# Side-chain substitutions in a nanobody against a DUF2958 protein

The target is a bacterial DUF2958 domain-containing protein: MNSITSAALDQLPLSEIERVTFYKRDELTTDLISCEVCAANRDWFFHEEAQGWQLLLNHLAALPGFDADWFAAVSQPPFERSETIAYQRQ

The starting nanobody, numbered sequentially along its chain: EVQLVESGGGLVQPGRSLTLSCAASGSTVSWSFSGWYRQAPGKQRELVAAIYYNLIYYADSVKGRFTISRDNAKNSIYLQMNSLRPEDTALYYCARKPSYKRSDRYWGQGTQVTVSS

Modelled complex:
């Protein structure tokens, strides 16, 4: 999704979110952070270069127990893939 | 092209303060990630403090003593280091990543901080 609007986020209410995962999407030469939101009826895919990326982050930050330090974890530069589950419902 | 230049390192006694600066030269860009790393002899490089948009991170070992800040007008970030300890002795690196570019983060060459009697 290249543009994230408040109207789009209205279709992703917090009560339907089951898991939020941040990860680096691309190969060794790029460092693009992406986000998968697993919801009850569909999965959503976002990336940090999308318009409204900060709207998404503000929306997700309201989830109970959301990992406020997710960006430090996913930004560490190890050789292995980088992935962090910032929220898991249960 | 962008180049990051750190400054402000030095030799100080325990309990003193230092301010590190990292100035970006070249084109003005928007930054998504800005951070300070450090590496002591015999240790792995560790993230000390970072800003990601409006989120701020501190490593547990520096919470309450170090403060990261950003001045967009000067295209710079800073690390205020208070109550310095010998364990803070390290080579400090600044790293920043553009928000709208598919690129690795830029790194400075580092500035040495030594805390010793």
């Amino acid at each position: 999704m290249n543009s994230i609007t408040s109207a789009a986020l209205d279709q992703l209410p917090l009560s339907e979110i089951e898991r939020v995962t941040f990860y680096k999407r691309d190969e060794l030469t790029t460092d693009l952070i992406s986000c998968e939101v697993c919801a009850a009826n569909r999965d959503w895919f976002f990336h940090e270069e999308a318009q409204g990326w900060q709207l998404l982050l503000n929306h997700l930050a309201a989830l109970p127990g959301f990992d406020a330090d997710w960006f430090a974890a996913v930004s560490q530069p190890p050789f292995e893939r980088s992935e962090t589950i910032a929220y898991q419902r249960q | 092209e962008v180049q990051l230049v750190e400054s402000g390192g030095g030799l100080v006694q325990p309990g003193r303060s230092l301010t590190l600066s990292c100035a970006a030269s070249g084109s003005t860009v928007s930054w998504s990630f800005s951070g300070w790393y450090r590496q002591a002899p015999g240790k792995q490089r560790e993230l000390v403090a970072a800003i990601y948009y409006n989120l701020i991170y501190y490593a547990d070992s520096v919470k309450g003593r170090f403060t990261i800040s950003r001045d967009n007008a000067k295209n710079s970030i800073y690390l205020q280091m208070n109550s310095l300890r010998p364990e803070d002795t390290a080579l400090y690196y600044c790293a920043r990543k553009p928000s709208y570019k598919r690129s690795d983060r830029y790194w400075g060459q580092g500035t040495q901080v030594t805390v010793s009697s």

All structures and effects on binding described here are computed predictions, not laboratory measurements.

## 1. Y57L/S103G

The first candidate combines Y57L in CDR2 with S103G in CDR3, and the result is a predicted gain. Leucine keeps the tyrosine's contacts with target F71 and A72 but gives up D69. Whereas serine only grazes target T29 and D31, glycine makes a backbone hydrogen bond to target E49.

The whole nanobody also shifts. Its framework Y37 meets target F79, its L47 leaves target A72 for Q76 and P78, and its K97 loses a salt bridge to target E48. Neither substitution can take sole credit, and both enter the working design.

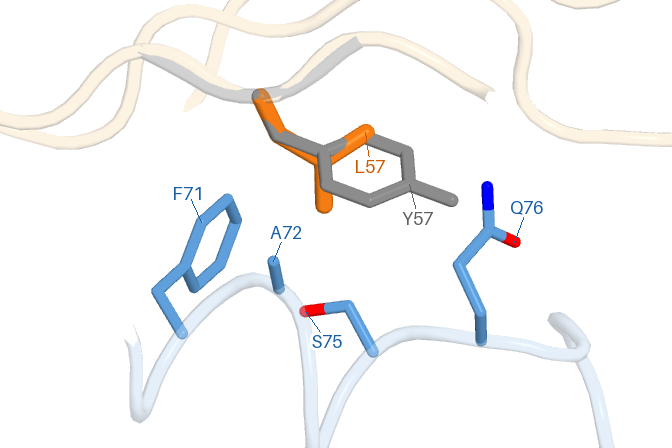
Y57L near target F71, A72, S75 and Q76, with the old binder laid onto the new pose, the old side chain gray, the new one orange and target residues blue. Only one of the repeated predictions is pictured each time, with dashes for its possible hydrogen bonds; only those that persist from model to model count as bonds in the text.

## 2. F33H/R105L

Pairing F33H in CDR1 with R105L in CDR3 is expected to reduce affinity sharply. In the working design, F33 rests against target F71, and R105 lies at the fringe of target T30 and D31. The candidate cannot be placed reliably, so its contacts are unknown. A more polar ring beside F71 or the loss of a positive charge near D31 could be responsible. Neither substitution is kept.

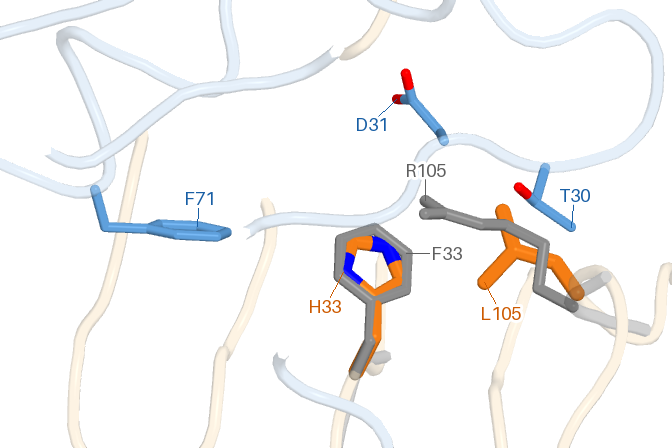
F33H/R105L with target T30, D31 and F71.

## 3. A59L

Predicted binding is improved by A59L in CDR2. Alanine and leucine both make only marginal contact with target Q76, so the contacts do not explain the gain. L59 joins the working design.

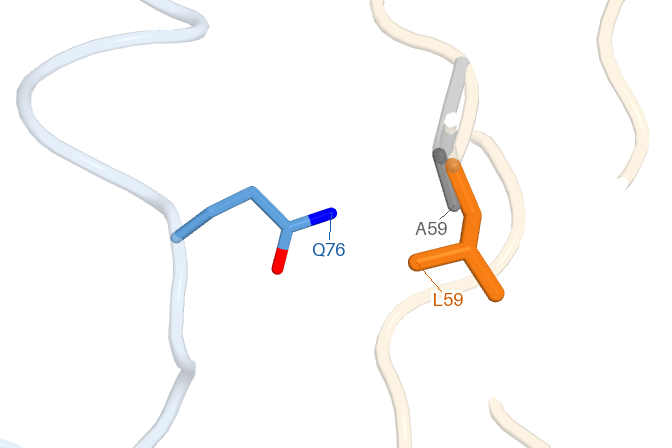
A59L beside target Q76.

## 4. K97Y

K97Y, in CDR3, brings a large predicted loss. In the working design, the lysine lies against target E49 and forms a salt bridge with it. Tyrosine instead donates a hydrogen bond to target E48. Elsewhere, binder R102 gains a backbone hydrogen bond to E49, and binder L57 loses touch with target Q76. Hydrogen bonds seem a poor exchange for a charge pair on this acidic loop, and K97 stays.

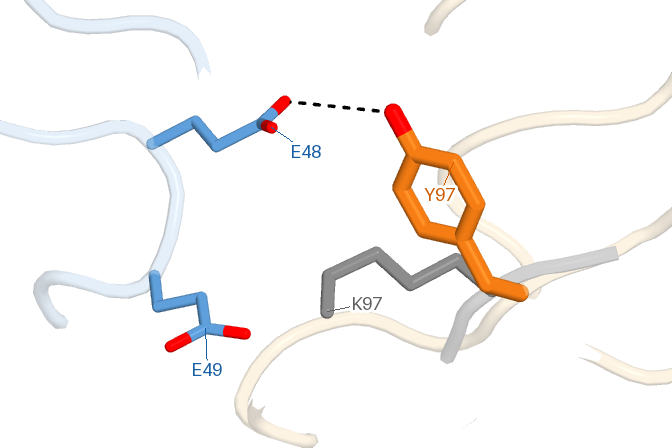
K97Y with target E48 and E49.

## 5. L59Y

The candidate carrying L59Y in CDR2 underperforms badly in silico. Tyrosine makes more local contact than leucine, touching target A72 and hydrogen bonding to S75, while binder Q44 gains a hydrogen bond to target E80. However, framework Y37 and R45 separate from target F79, and framework L47 from target P78. The larger ring probably displaces the framework from this loop, costing more than the new bonds return. L59 is retained.

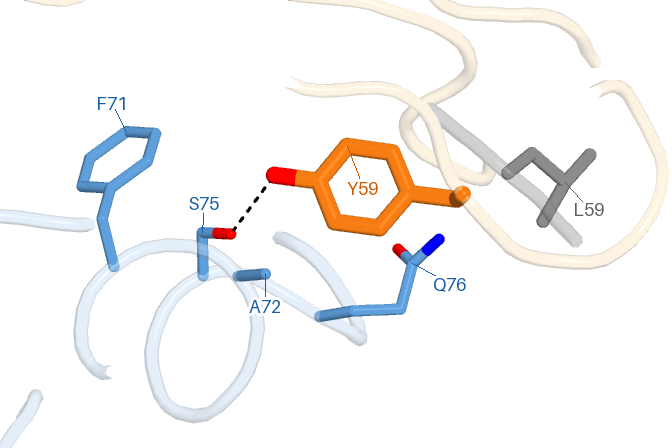
L59Y among target F71, A72, S75 and Q76.

## 6. Y53E

With Y53E in CDR2, predicted binding is greatly reduced. The binder's tyrosine lies across a target helix, contacting its W53, Q54 and L57, whereas the glutamate candidate has no dependable bound arrangement. A carboxylate is costly to strip of water and probably suits this largely nonpolar patch poorly. The working design keeps Y53.

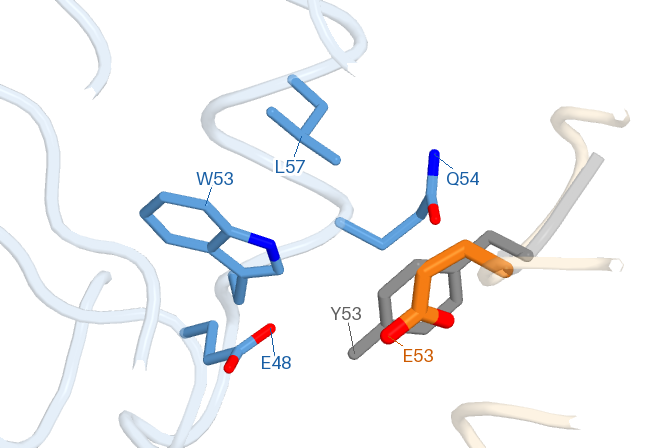
Binder Y53E with target E48, W53, Q54 and L57.

## 7. G103S

G103S restores the starting serine in CDR3 and is inferior by the score. The backbone hydrogen bond to target E49 dwindles to a glancing contact, and a new salt bridge between binder R105 and target D31 does not compensate. Glycine adopts backbone angles that are difficult for other residues, which may let the loop reach E49. G103 remains.

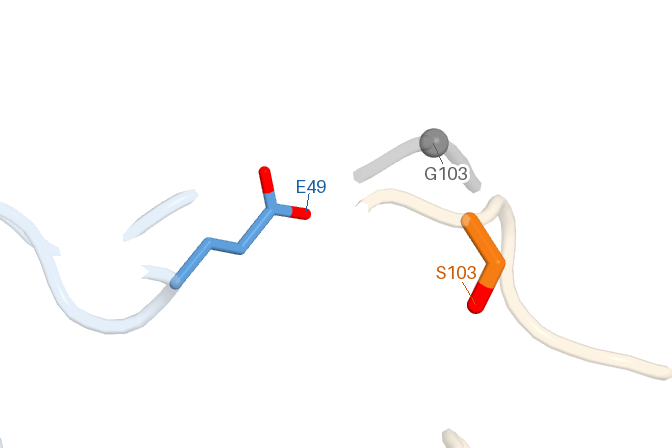
G103S beside target E49.

## 8. Y53W

Y53W in CDR2 leaves predicted binding essentially unchanged. The new tryptophan still covers target W53 and Q54, though it misses target L57, and binder A50 loses contact with target F71. Either large aromatic ring appears adequate here. With no advantage from the exchange, tyrosine stays.

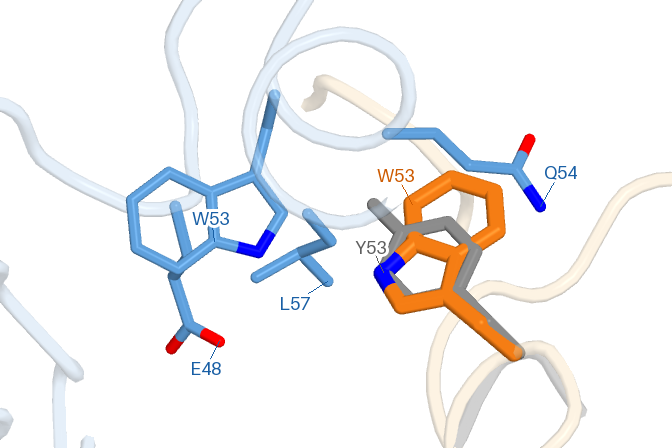
Binder Y53W with target E48, W53, Q54 and L57.

## 9. Y52A/Y100L

Together, Y52A in CDR2 and Y100L in CDR3 produce a large predicted loss. Binder Y52 nestles among target I33, W70 and F71 and hydrogen bonds to target E48 and W53, while Y100 has no consistent partner at this stage. The candidate yields no trustworthy complex. Removing the ring and hydroxyl of Y52 is the likelier cause, although the pair does not isolate it. Both tyrosines are kept.

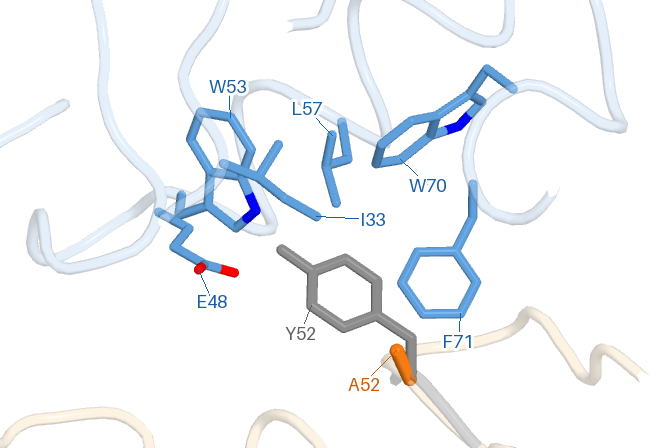
Y52A, with the variant laid onto the earlier design's pose, among target I33, E48, W53, L57, W70 and F71.

## 10. S99Q

S99Q in CDR3 is expected to enhance affinity. Serine makes no lasting contact with the target, but glutamine forms a hydrogen bond to target Q54. The longer side chain plausibly carries a polar group across a gap that serine cannot span. Q99 enters the working design.

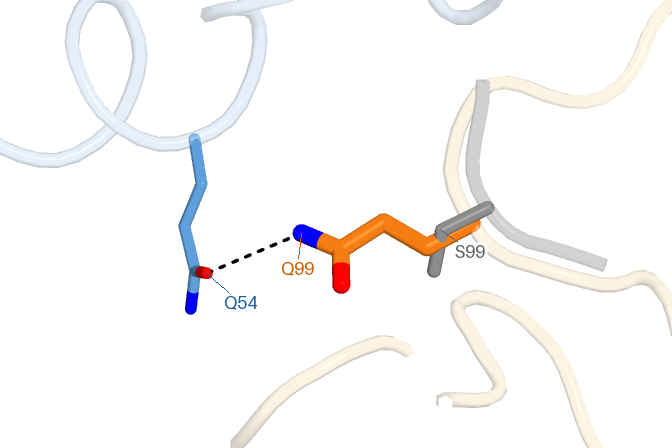
S99Q beside target Q54.

## 11. K101R

The K101R candidate, altered in CDR3, underperforms in silico. Both side chains are positive and only brush target E49, so the contacts offer no explanation. K101 is retained.

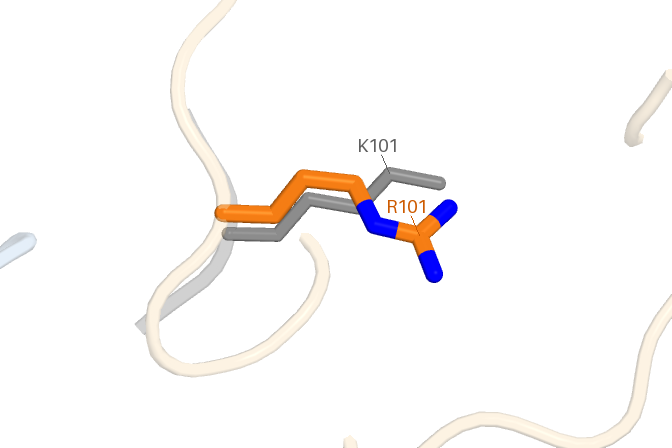
K101R, with no target residue close enough to be drawn.

## 12. R102S/R105N

The CDR3 pair R102S/R105N is far inferior by the score. Serine replaces the packing of R102 against target E49 with a hydrogen bond, and asparagine loses the faint contact of R105 with target T30 and D31. In CDR2, A50 and Y53 also part from target F71 and L57, respectively. Removing two positive charges near an acidic surface may explain the loss, but their shares cannot be separated. Both arginines stay.

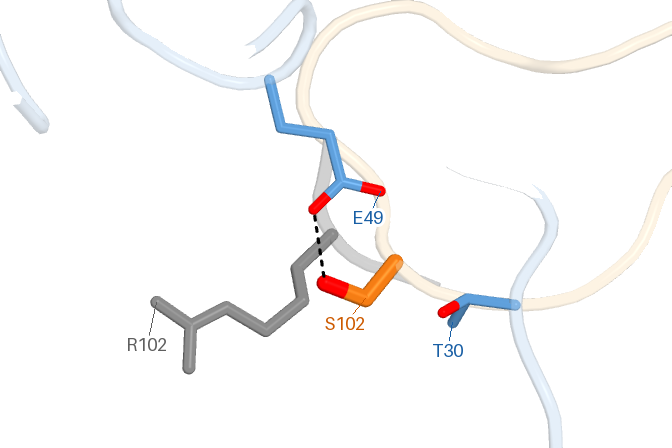
R102S with target T30 and E49.

## 13. L57Y/G103S

Restoring two starting residues, with L57Y in CDR2 and G103S in CDR3, greatly reduces predicted binding. Tyrosine keeps contact with target F71 and A72 and hydrogen bonds to Q76. Serine again forfeits the backbone bond to target E49, as binder R105 pairs with target D31.

The framework also loses the same contacts with target P78 and F79 as in candidate 5. G103S alone, in a slightly earlier working design, costs less and spares those contacts, which suggests that the bulk of Y57 adds to the loss. Neither substitution is carried forward.

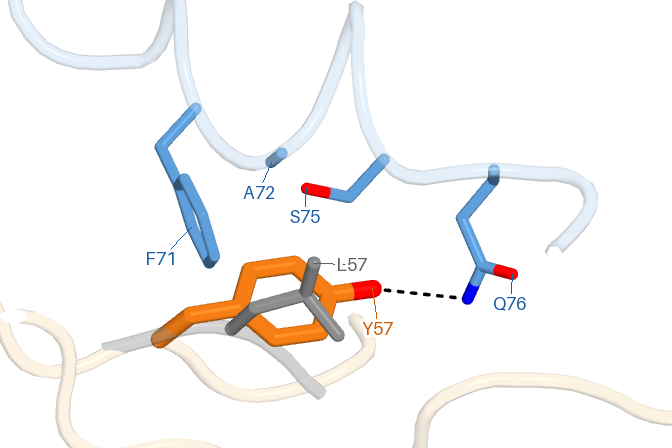
Binder L57Y with target F71, A72, S75 and Q76.

## 14. Y53H

Y53H in CDR2 gives a large predicted loss. Histidine still touches target W53 but no longer reaches target Q54 or L57, and binder Y100 also loses contact with target W53. New contacts from binder Y52 to target E48 and from binder R105 to target D31 do not offset this. The smaller, more polar ring probably covers the helix less well than tyrosine or tryptophan, and Y53 stays.

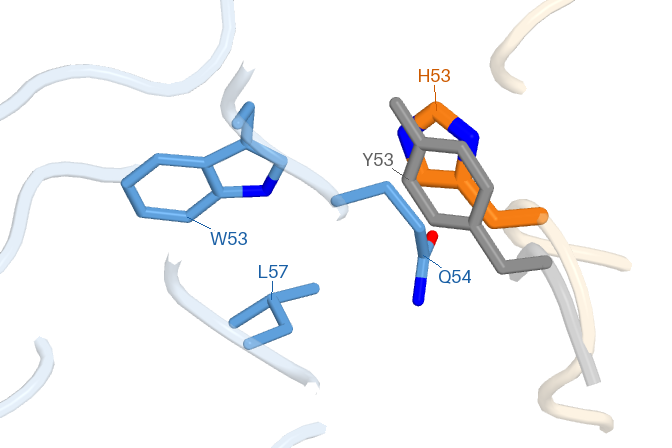
Binder Y53H with target W53, Q54 and L57.

## 15. Q99Y/D104V

Q99Y/D104V, both in CDR3, is expected to reduce affinity. Tyrosine loses the glutamine's hydrogen bond to target Q54, and valine loses the aspartate's slight contact with target T30. Neither finds a stable partner. Binder Y52, Y53 and Y100 also lose contact with target I33, L57 and A50, respectively. The result fits the benefit of Q99 in candidate 10, though D104V may contribute. The pair is set aside.

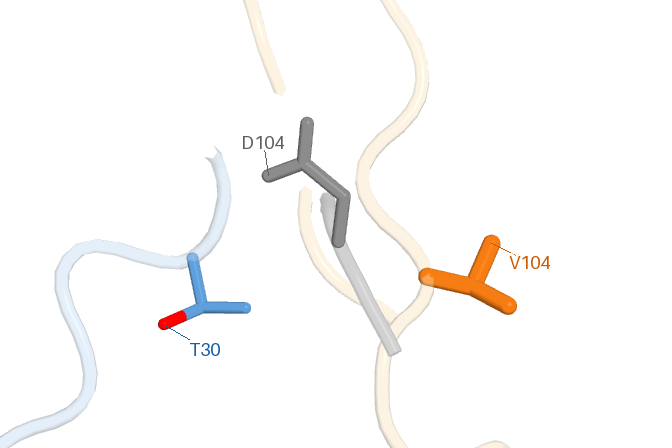
D104V beside target T30.

## 16. Y53M/L55I

The CDR2 pair Y53M/L55I underperforms by a wide margin in silico. Methionine contacts target W53 and Q54 but misses target L57, while isoleucine, like leucine, meets target W70 and F71. Binder L47, A50 and L57 lose their respective contacts with target P78, F71 and Q76. Tryptophan at position 53 has the same partners as methionine without a penalty, so the missing ring, the different branching of isoleucine, or both may be at fault. Neither substitution is adopted.

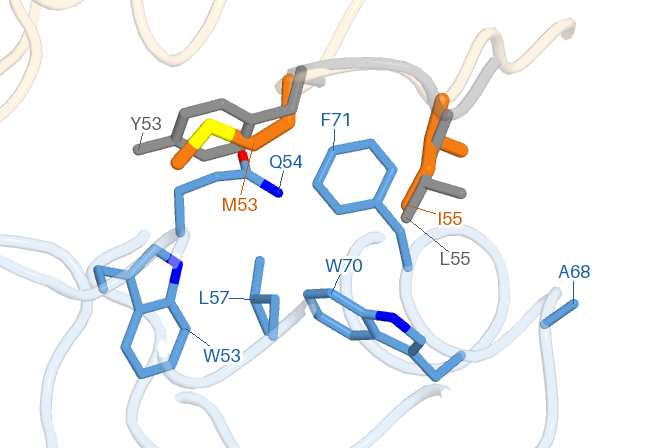
Binder Y53M/L55I with target W53, Q54, L57, A68, W70 and F71.

## The resulting design

The best design of the series carries Y57L/A59L/S99Q/G103S. It is far superior to the start by the score, and its interface is predicted with confidence.

Its sequence is: EVQLVESGGGLVQPGRSLTLSCAASGSTVSWSFSGWYRQAPGKQRELVAAIYYNLILYLDSVKGRFTISRDNAKNSIYLQMNSLRPEDTALYYCARKPQYKRGDRYWGQGTQVTVSS

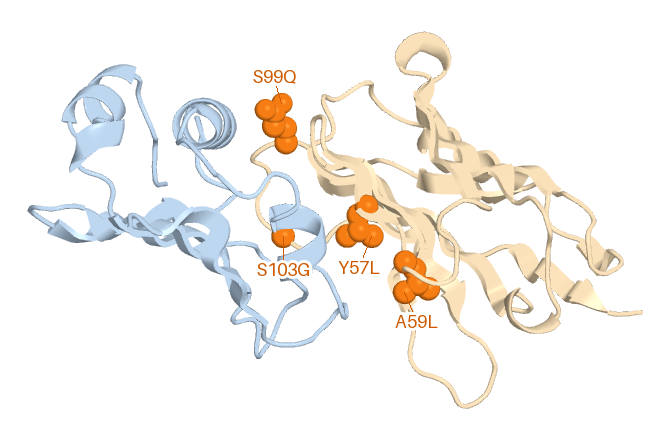
The whole final complex, with the target pale blue, the binder pale orange and side chains that differ from the start as orange spheres.

## What the target wants from a binder

The predictions favor a nonpolar core around target W70 and F71, built from binder F33, A50, Y52, L55 and L57, with Y52 supplying hydrogen bonds as well as packing. Beside it, binder position 53 does best with a large aromatic ring, tyrosine or tryptophan, against target W53 and Q54. Glutamate and histidine fare poorly there.

In CDR3, they favor positive side chains near target E49, most clearly K97 and possibly R102. Glycine at 103 offers a backbone hydrogen bond to the same glutamate, glutamine at 99 reaches target Q54, and Y100 lies along target E49, A50, Q51 and W53.

Leucine is favored at binder positions 57 and 59, where it is compatible with framework Y37, R45, L47 and W107 resting on the target loop that bears P78 and F79. The changes to avoid are tyrosine at those two positions, removal of the core's aromatic rings and loss of positive charge from CDR3, even when the replacement gains a hydrogen bond of its own.